Scientist: The target is a bacterial protein containing a polymerase nucleotidyl transferase domain, and the binder is an antibody Fv. The site spans helices, strands and loops, mixing aromatic side chains with charged ones.

Target sequence: MGGDVLLHDLDELRRRLAPHVGRARKVVAFGSVARGEADEWSDLDLLIVTDTALPFFERFREFAGIYNVWPRVDLLIYTPEELERMVAEQRPIVVRALGEGVVLHEA

Starting Fv: VH: QVQLQESGPGLVKPSQTLSLTCSFSGFSIDSFLYGGGWIRQPSGKGLEWLAYIDYNDETEYNPSLKSRLTISKDTSKNQVSLKITSVTAADTAVYFCARVEVLGIDYWGQGTLVTVSS VL: DIQMTQSTSSLSASVGDRVTITCRASQRIDKILAWYQQKPGKAVKLLIYYASKLQSGVPSRFSGSGSGTDYTLTISSLQQEDFATYFCQQSGSSLWTFGQGTKLEIK

Predicted starting complex, target first:
Amino acid sequence: MGGDVLLHDLDELRRRLAPHVGRARKVVAFGSVARGEADEWSDLDLLIVTDTALPFFERFREFAGIYNVWPRVDLLIYTPEELERMVAEQRPIVVRALGEGVVLHEA
Amino acid sequence: QVQLQESGPGLVKPSQTLSLTCSFSGFSIDSFLYGGGWIRQPSGKGLEWLAYIDYNDETEYNPSLKSRLTISKDTSKNQVSLKITSVTAADTAVYFCARVEVLGIDYWGQGTLVTVSS
Amino acid sequence: DIQMTQSTSSLSASVGDRVTITCRASQRIDKILAWYQQKPGKAVKLLIYYASKLQSGVPSRFSGSGSGTDYTLTISSLQQEDFATYFCQQSGSSLWTFGQGTKLEIK
């Protein structure tokens, strides 16, 4: 069923995200977007690497505008130190995201 | 299959410490995704959030109860525990453990009744 | 503290009806609101997060809407299994608070 889906147009997706991601070091799309398999029902799954003193469950507030870019958005927001720990421990979500992911923003 | 199971004393005398444990199965509390938390419902009253602990062992407490609450996590047992000191009859409630996600509580236990009575 | 008010404590409807349950916040919470279903003898179930986003595994007859201070949960065609108490919860501040609940009784 045809029309263009935002999640297939990574240049437009980057433009739509740009106002909301400036404080991040890095934003990576993973899952169906990264595999080129997204459709209008897919999640926009983002790994966001940022310096923050906020507790994990408060960090989304710094990026809340992203929830208005796509109907189904999942944000995983980690500090660089946490990301390094997860990579060292071979946590599946970061191994997958960094292995297959598409960088949408990098400072 | 994700399951959360509360364990607690049922009956506690006033001025004692109430201790509750939540055992998680089907996922790891040390997942970089979830926290463990506690909510209670006193009889005839609404739900009251008590505390959560995240994967970094950072904690948040309901400010009105903070001086009496301690939440802790044992990742080797996949458990989260809550202690409430100096209990009174006002602490009689059903206590729910919770799996906390960023924008909601995606799994709740079935709850355990704790009665504070002489 | 942000108080959440569900002005209707109980509501009766028939199978097949469209049902709307409302929740009002004492101050703006910017869609950071979840809806839950509580049935006797069963664990509480998350239905809706971020005001309108459907939790995985929840039937599509459930939907949420609202912004600012006024939020609604809608069941488009009531089913027998939807007999339950429904309550909202805000996390627009770090002190999470719940509505008092609306008991839905099926006639």
């Amino acid at each position: 069923m045809g029309g263009d889906v935002l999640l297939h147009d990574l240049d437009e997706l980057r433009r739509r995200l740009a106002p909301h991601v400036g404080r991040a070091r890095k934003v990576v799309a993973f899952g169906s977007v990264a595999r080129g398999e997204a459709d209008e029902w897919s999640d926009l799954d983002l790994l966001i690497v940022t310096d923050t003193a906020l507790p994990f469950f408060e960090r989304f507030r710094e990026f809340a505008g992203i929830y208005n870019v796509w109907p189904r958005v999942d944000l995983l927001i980690y500090t660089p130190e946490e990301l390094e720990r997860m990579v060292a421990e071979q946590r599946p979500i970061v191994v997958r995201a960094l292995g297959e992911g598409v960088v949408l923003h990098e400072a | 299959q994700v399951q959360l199971q509360e364990s607690g004393p049922g009956l506690v005398k006033p001025s004692q410490t109430l201790s509750l444990t939540c055992s998680f199965s089907g996922f790891s509390i040390d997942s970089f995704l979830y926290g463990g938390g506690w909510i209670r419902q006193p009889s005839g009253k609404g739900l009251e959030w008590l505390a959560y602990i995240d994967y970094n062992d950072e904690t948040e407490y309901n400010p009105s109860l903070k001086s009496r609450l301690t939440i802790s996590k044992d990742t080797s047992k996949n458990q989260v525990s809550l202690k409430i000191t100096s209990v009174t009859a006002a602490d009689t409630a059903v206590y729910f453990c919770a799996r906390v996600e960023v924008l909601g509580i995606d799994y709740w236990g079935q709850g355990t009744l704790v009665t504070v009575s002489s | 503290d942000i108080q959440m008010t569900q002005s209707t404590s109980s509501l009766s409807a028939s199978v097949g009806d469209r049902v709307t349950i409302t929740c009002r916040a004492s101050q703006r919470i910017d869609k950071i609101l979840a809806w839950y279903q509580q049935k006797p003898g069963k664990a509480v179930k998350l239905l809706i997060y971020y005001a309108s986003k459907l939790q995985s595994g929840v039937p599509s007859r459930f939907s949420g809407s609202g912004s600012g201070t006024d939020y609604t949960l809608t069941i488009s065609s009531l089913q027998q299994e939807d007999f339950a108490t429904y309550f909202c919860q805000q996390s627009g501040s770090s002190l999470w608070t719940f509505g008092q609940g609306t008991k839905l009784e099926i006639k």

Colleague: The structures and outcomes are all computed rather than measured, reflecting how a structure prediction model rates each variant's interface. Numbering runs sequentially along each chain, without an antibody scheme. Binder residues carry VH or VL, and those without a chain label are the target's. Each variant is compared with the parent sequence, meaning the best design so far.

Scientist: What does VH L103W do in CDR-H3?

Colleague: It underperforms in silico. Leucine lies against both F60 and Y67 on the target, whereas tryptophan keeps only F60. Contacts shift elsewhere too, with VH D30 losing its backbone hydrogen bond to R91. The larger ring may fit this spot less well, and leucine stays.

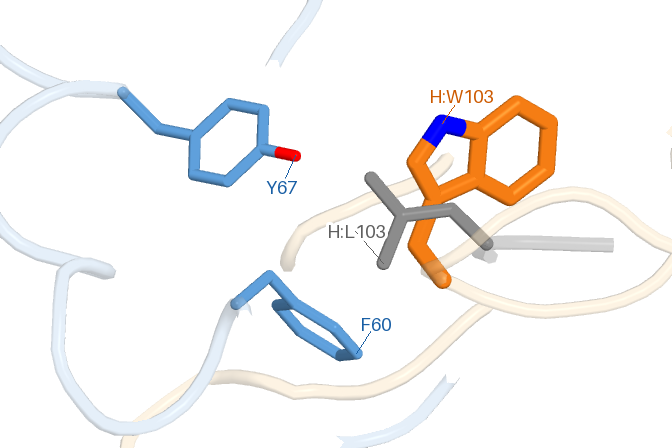
VH L103W, with the old side chain in gray, the new one in orange, and target F60 and Y67 in blue. The close-ups each come from a single predicted structure, whose polar contacts are dashed; the text goes by what most predictions agree on, which may be fewer bonds.

Scientist: And VH Y55N, in CDR-H2?

Colleague: That is predicted to be tolerated. Asparagine still touches F56 but gives up tyrosine's contacts with Y78 and E82, suggesting that those are dispensable here. A tie leaves the parent sequence as it is.

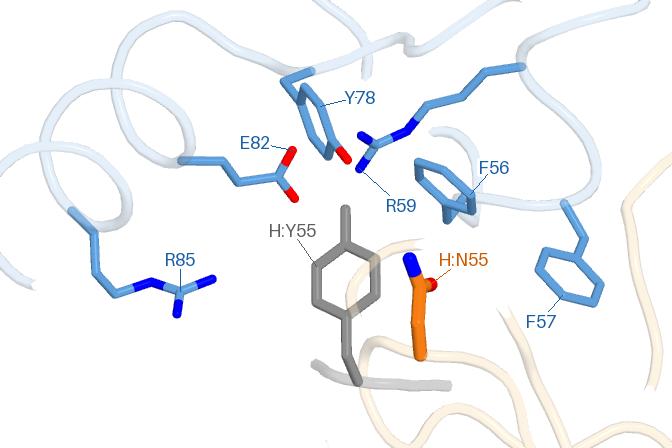
VH Y55N with target F56, Y78 and E82.

Scientist: What about combining VH L33Y/Y34N with VL S91P?

Colleague: Predicted affinity falls, so the set is dropped. In the parent sequence, VH L33 rests on L76, VH Y34 grazes F57, and VL S91 has a backbone hydrogen bond with R61. The variant cannot be placed reliably on the target. Proline might distort CDR-L3, but no single change can be blamed.

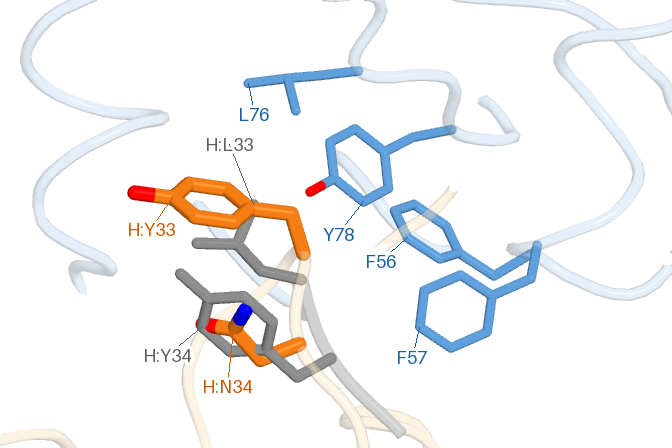
VH L33Y/Y34N with target F56, F57, L76 and Y78.

Scientist: How does VH V102D fare in CDR-H3?

Colleague: It brings a large predicted loss. Valine sits against a cluster of target phenylalanines, F56, F57 and F60, and with aspartate no dependable binding arrangement emerges. The likely cost is stripping water from a charged group on a surface that offers it no polar partner.

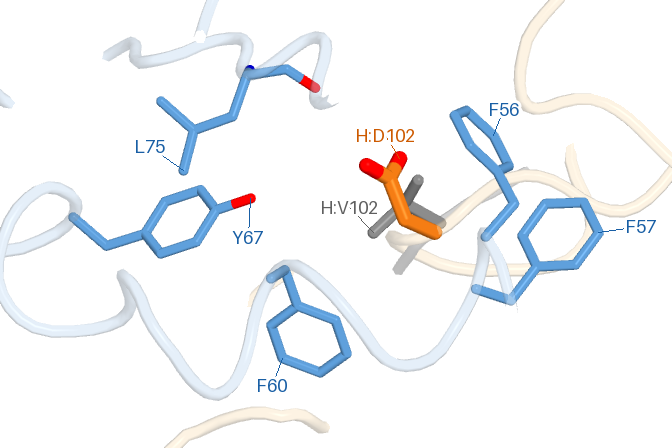
VH V102D, laid onto the parent's pose, with target F56, F57 and F60.

Scientist: What happens with VH E60D in CDR-H2?

Colleague: Predicted affinity is essentially unchanged. Glutamate only brushes P55, and the shorter aspartate has no consistent target contact, so there seems little to lose. Glutamate is retained.

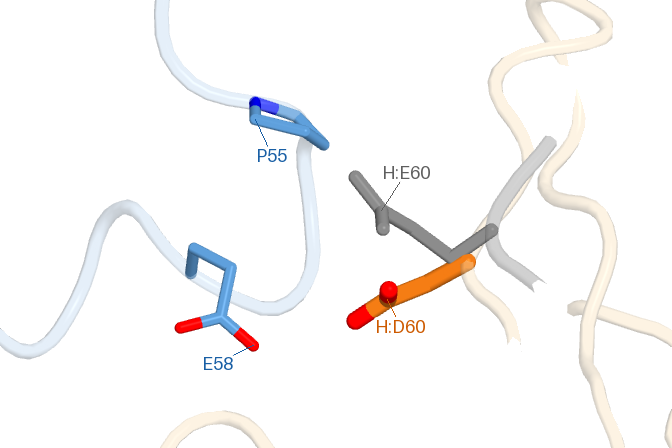
VH E60D with target P55 and E58.

Scientist: And VL Y50V, in CDR-L2?

Colleague: It performs about as well as the parent sequence in silico and is not adopted. Valine meets Y67 as tyrosine does, and VL I32 now reaches Y67 too. A smaller hydrophobic side chain apparently suffices in this setting.

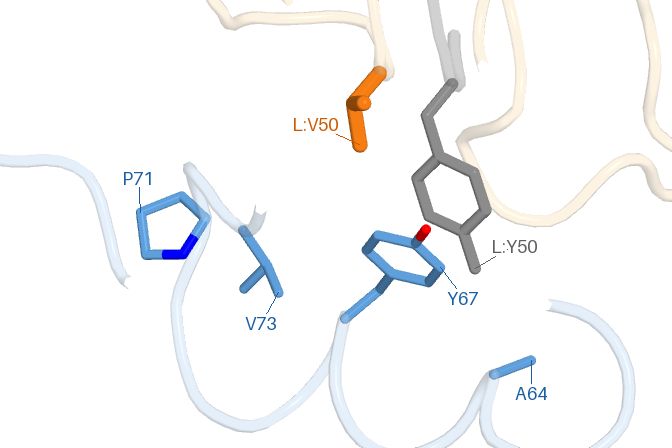
VL Y50V with target A64, Y67 and P71.

Scientist: What does VL G92E do in CDR-L3?

Colleague: The modelled interface holds steady, and glycine stays. Both residues make a backbone hydrogen bond with R61. One might expect glutamate to pair with that arginine, but no salt bridge appears.

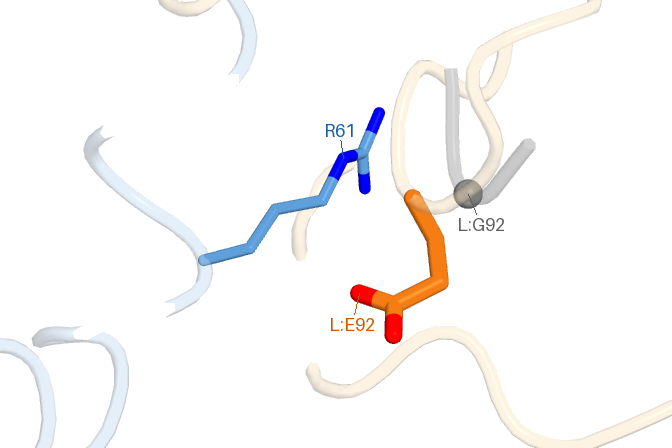
VL G92E with target R61.

Scientist: How about VH F32R/Y34V together with VL S94W?

Colleague: That combination is predicted to be severely damaging. In the parent sequence, VH F32 nestles among Y78, R85, M86 and R91, while the other two positions only skim the target. The variant has no trustworthy bound structure. Repulsion between the new arginine and the target's arginines is plausible, though the changes cannot be separated.

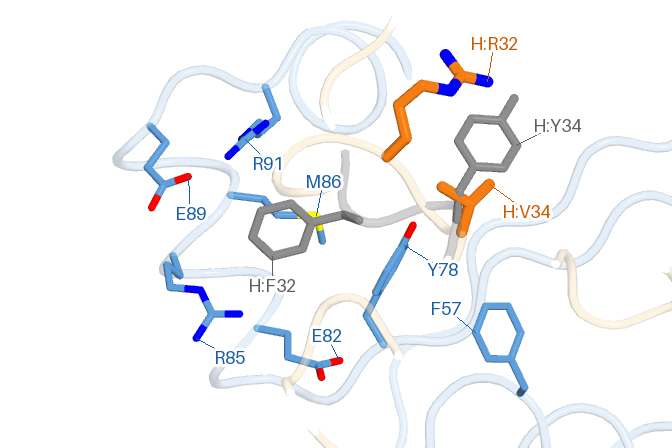
VH F32R/Y34V, laid onto the parent's pose, with target F57, Y78, R85, M86 and R91.

Scientist: What comes of VH N56D in CDR-H2?

Colleague: There is no clear predicted gain or loss. Asparagine hydrogen-bonds to E82 and R85. Aspartate forms a salt bridge with R85 but also puts a negative charge beside E82, so attraction and repulsion may cancel. Asparagine remains.

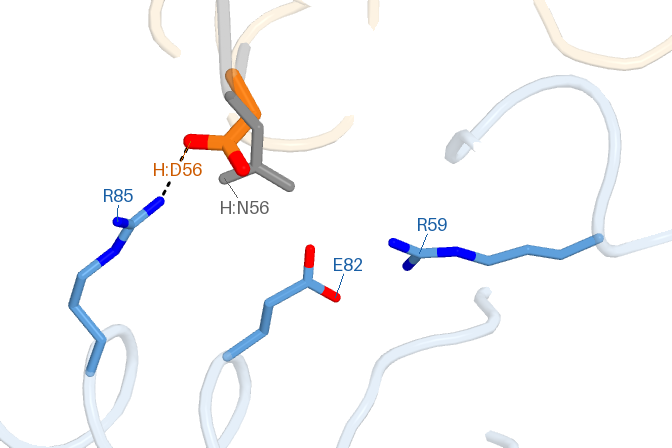
VH N56D with target R59, E82 and R85.

Scientist: And VL I32K, in CDR-L1?

Colleague: Predicted affinity falls sharply. Isoleucine leans on F60, and with lysine the Fv's placement becomes uncertain. A positive charge probably suits neither that nonpolar ring nor the neighbouring R61. The starting design is still the parent sequence.

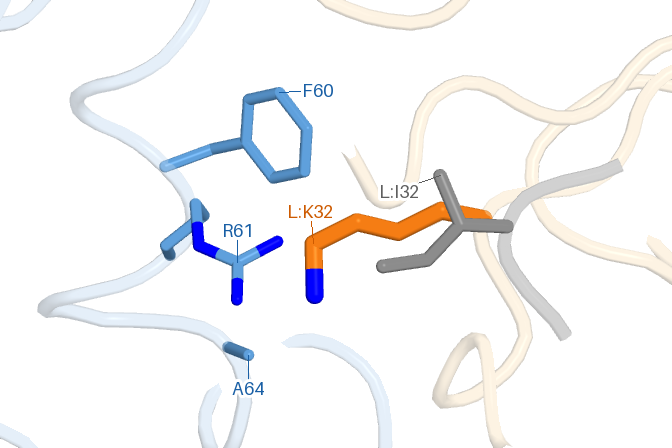
VL I32K with target F60, R61 and A64.

Scientist: What about VH G35F/V102A with VL K53L?

Colleague: This variant outperforms in silico and becomes the parent sequence. In CDR-H1, VH F35 presses against F57, which glycine hardly reaches. VH A102 keeps F60 but lets go of F56 and F57. In CDR-L2, VL L53 loses lysine's hydrogen bond to the P71 backbone, yet lies against both P71 and Y67.

The Fv also shifts, so VL K31 gains a hydrogen bond to N68 while VH D30 parts from R91. Better coverage of hydrophobic surface may explain the result, but the credit belongs to the set as a whole.

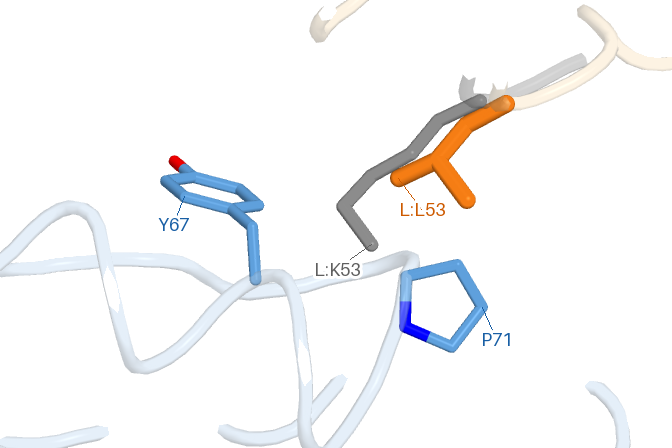
VL K53L, with the old binder laid onto the new pose, beside target Y67 and P71.

Scientist: From that parent sequence, what does VL Y50T do?

Colleague: The modelled interface deteriorates badly, so tyrosine stays. It now lies along A64, Y67 and N68, hydrogen-bonding to N68 and the A64 backbone. Threonine yields no reliable complex and is probably too short to span that stretch. Valine's earlier tolerance comes from a different parent sequence, so the shift may have made the ring more important, although threonine's polarity could also matter.

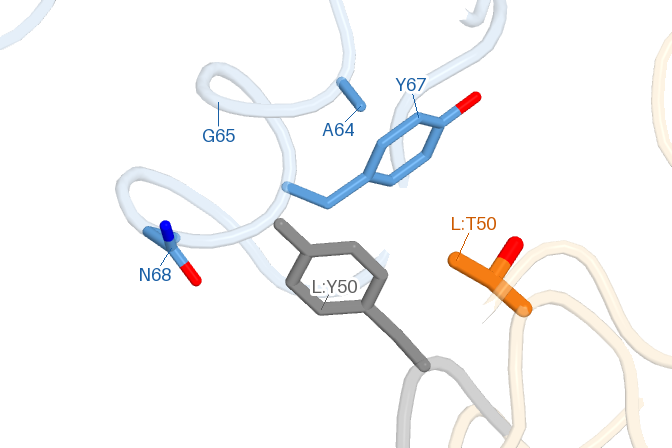
VL Y50T with target A64, G65, Y67 and N68.

Scientist: How does VH Y55F compare?

Colleague: It comes out level in silico and is not carried forward. Tyrosine touches F56 and hydrogen-bonds to Y78, whereas phenylalanine, lacking the hydroxyl, settles against M86. As with asparagine, the position seems accommodating.

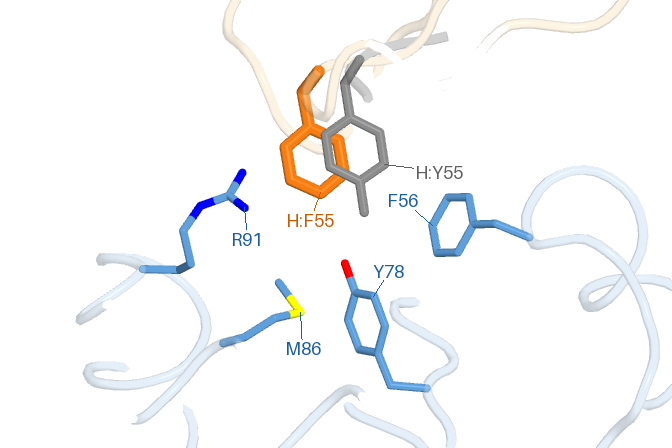
VH Y55F with target F56, Y78 and M86.

Scientist: And VH L33G, in CDR-H1?

Colleague: That gives a predicted loss. Leucine contacts D74 on a target strand, while glycine makes no lasting contact, and VL Y50 loses its hydrogen bond to the A64 backbone. Lost packing or a floppier loop could be responsible. Leucine is kept.

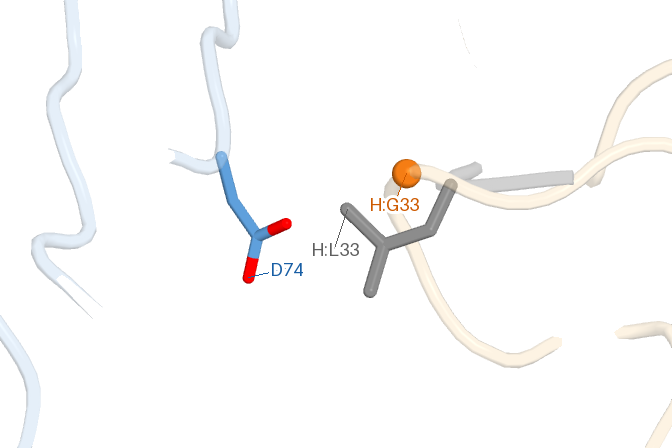
VH L33G with target D74.

Scientist: What does VH F32E do in the same loop?

Colleague: Predicted affinity rises, and the change joins the parent sequence. Since the shift, phenylalanine rests on L76 and I93. Glutamate instead lies against M86 and forms a salt bridge with R91. VH D30 also regains its salt bridge to R91, and VH L33 its contact with L76. The loop appears to benefit from matching the arginine's charge while leucine covers the nonpolar surface.

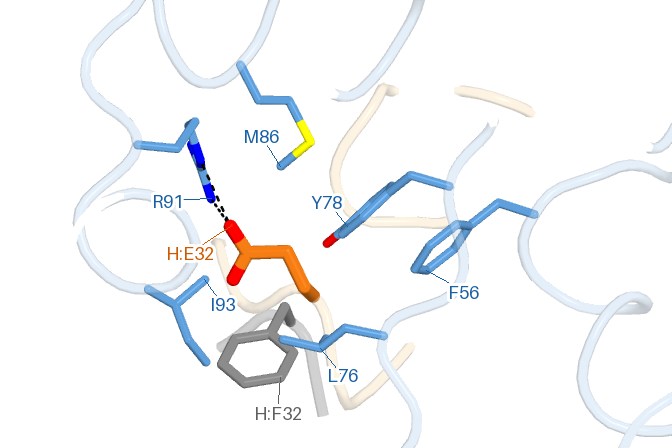
VH F32E with target L76, M86, R91 and I93.

Scientist: What about VL S91T in CDR-L3?

Colleague: It is predicted to be tolerated, with no advantage, so serine stays. The backbone hydrogen bond with R61 survives, as it can without a particular side chain. Elsewhere, gains such as VL S94 meeting E58 may offset losses such as VL I32 leaving F60.

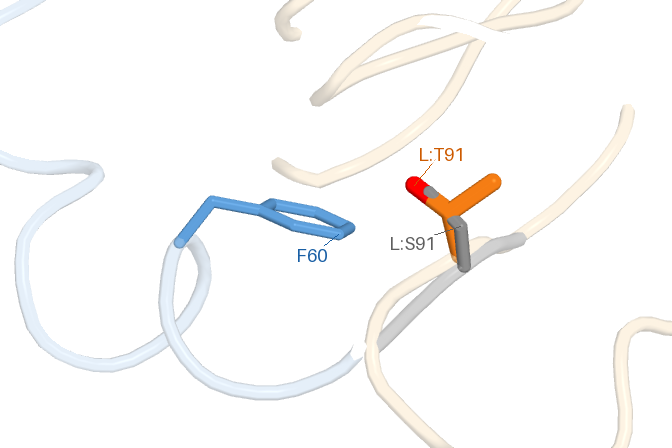
VL S91T with target F60.

Scientist: And VH G104W, in CDR-H3?

Colleague: The modelled interface improves, and the change is kept. Glycine has no stable target contact, whereas tryptophan reaches Y67. VH L103 trades Y67 for R61, and VH L33 picks up I93. The added aromatic packing seems to outweigh the costs, which include VH E101 approaching the like-charged D74 and VL I32 losing F60.

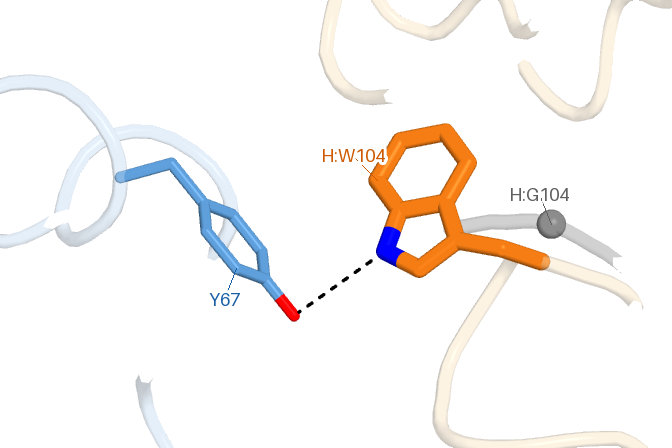
VH G104W with target Y67.

Scientist: Which design is best overall?

Colleague: The one carrying VH F32E/G35F/V102A/G104W and VL K53L. It far outperforms the starting design in silico, and its interface is predicted with confidence.

Final Fv: VH: QVQLQESGPGLVKPSQTLSLTCSFSGFSIDSELYFGGWIRQPSGKGLEWLAYIDYNDETEYNPSLKSRLTISKDTSKNQVSLKITSVTAADTAVYFCARVEALWIDYWGQGTLVTVSS VL: DIQMTQSTSSLSASVGDRVTITCRASQRIDKILAWYQQKPGKAVKLLIYYASLLQSGVPSRFSGSGSGTDYTLTISSLQQEDFATYFCQQSGSSLWTFGQGTKLEIK

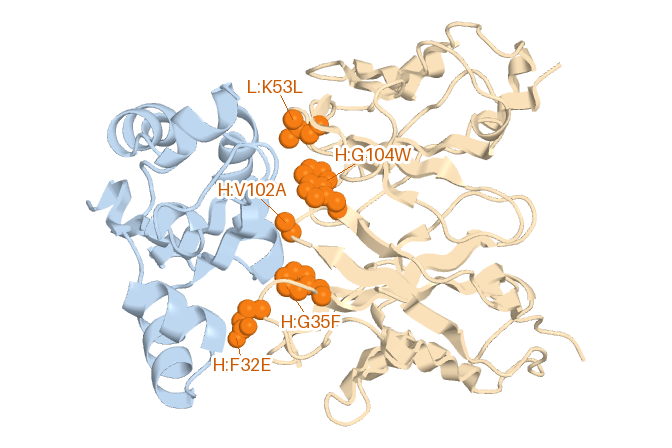
The whole final complex, with the target in pale blue, the binder in pale orange, and side chains that differ from the start as orange spheres.

Scientist: So what does this target want from a binder?

Colleague: The predictions favor hydrophobic cover over the target's helical aromatics. In the final model, VH F35 covers F56 and F60, VH Y52 meets F57, and the aliphatic VH A102 and VH L103 share F60, with VL I32 alongside at R61 and A64. Y67 is surrounded by VH W104, VL Y50, VL L53 and the framework residue VL Y49, while VL Y50 and VL K31 hydrogen-bond to N68. Near R91, they favor acids at VH 30 and VH 32, next to a leucine at VH 33 that reaches L76 and I93.

They argue against aspartate at VH 102 or lysine at VL 32, both charges near F60, and against tryptophan at VH 103, glycine at VH 33, or threonine at VL 50 once that tyrosine engages N68. Bulk looks useful where it adds a contact, as at VH 104, and risky where a smaller residue already fits. VH 55, VH 56, VH 60, VL 91 and VL 92 accept the single changes tried, but with no predicted gain.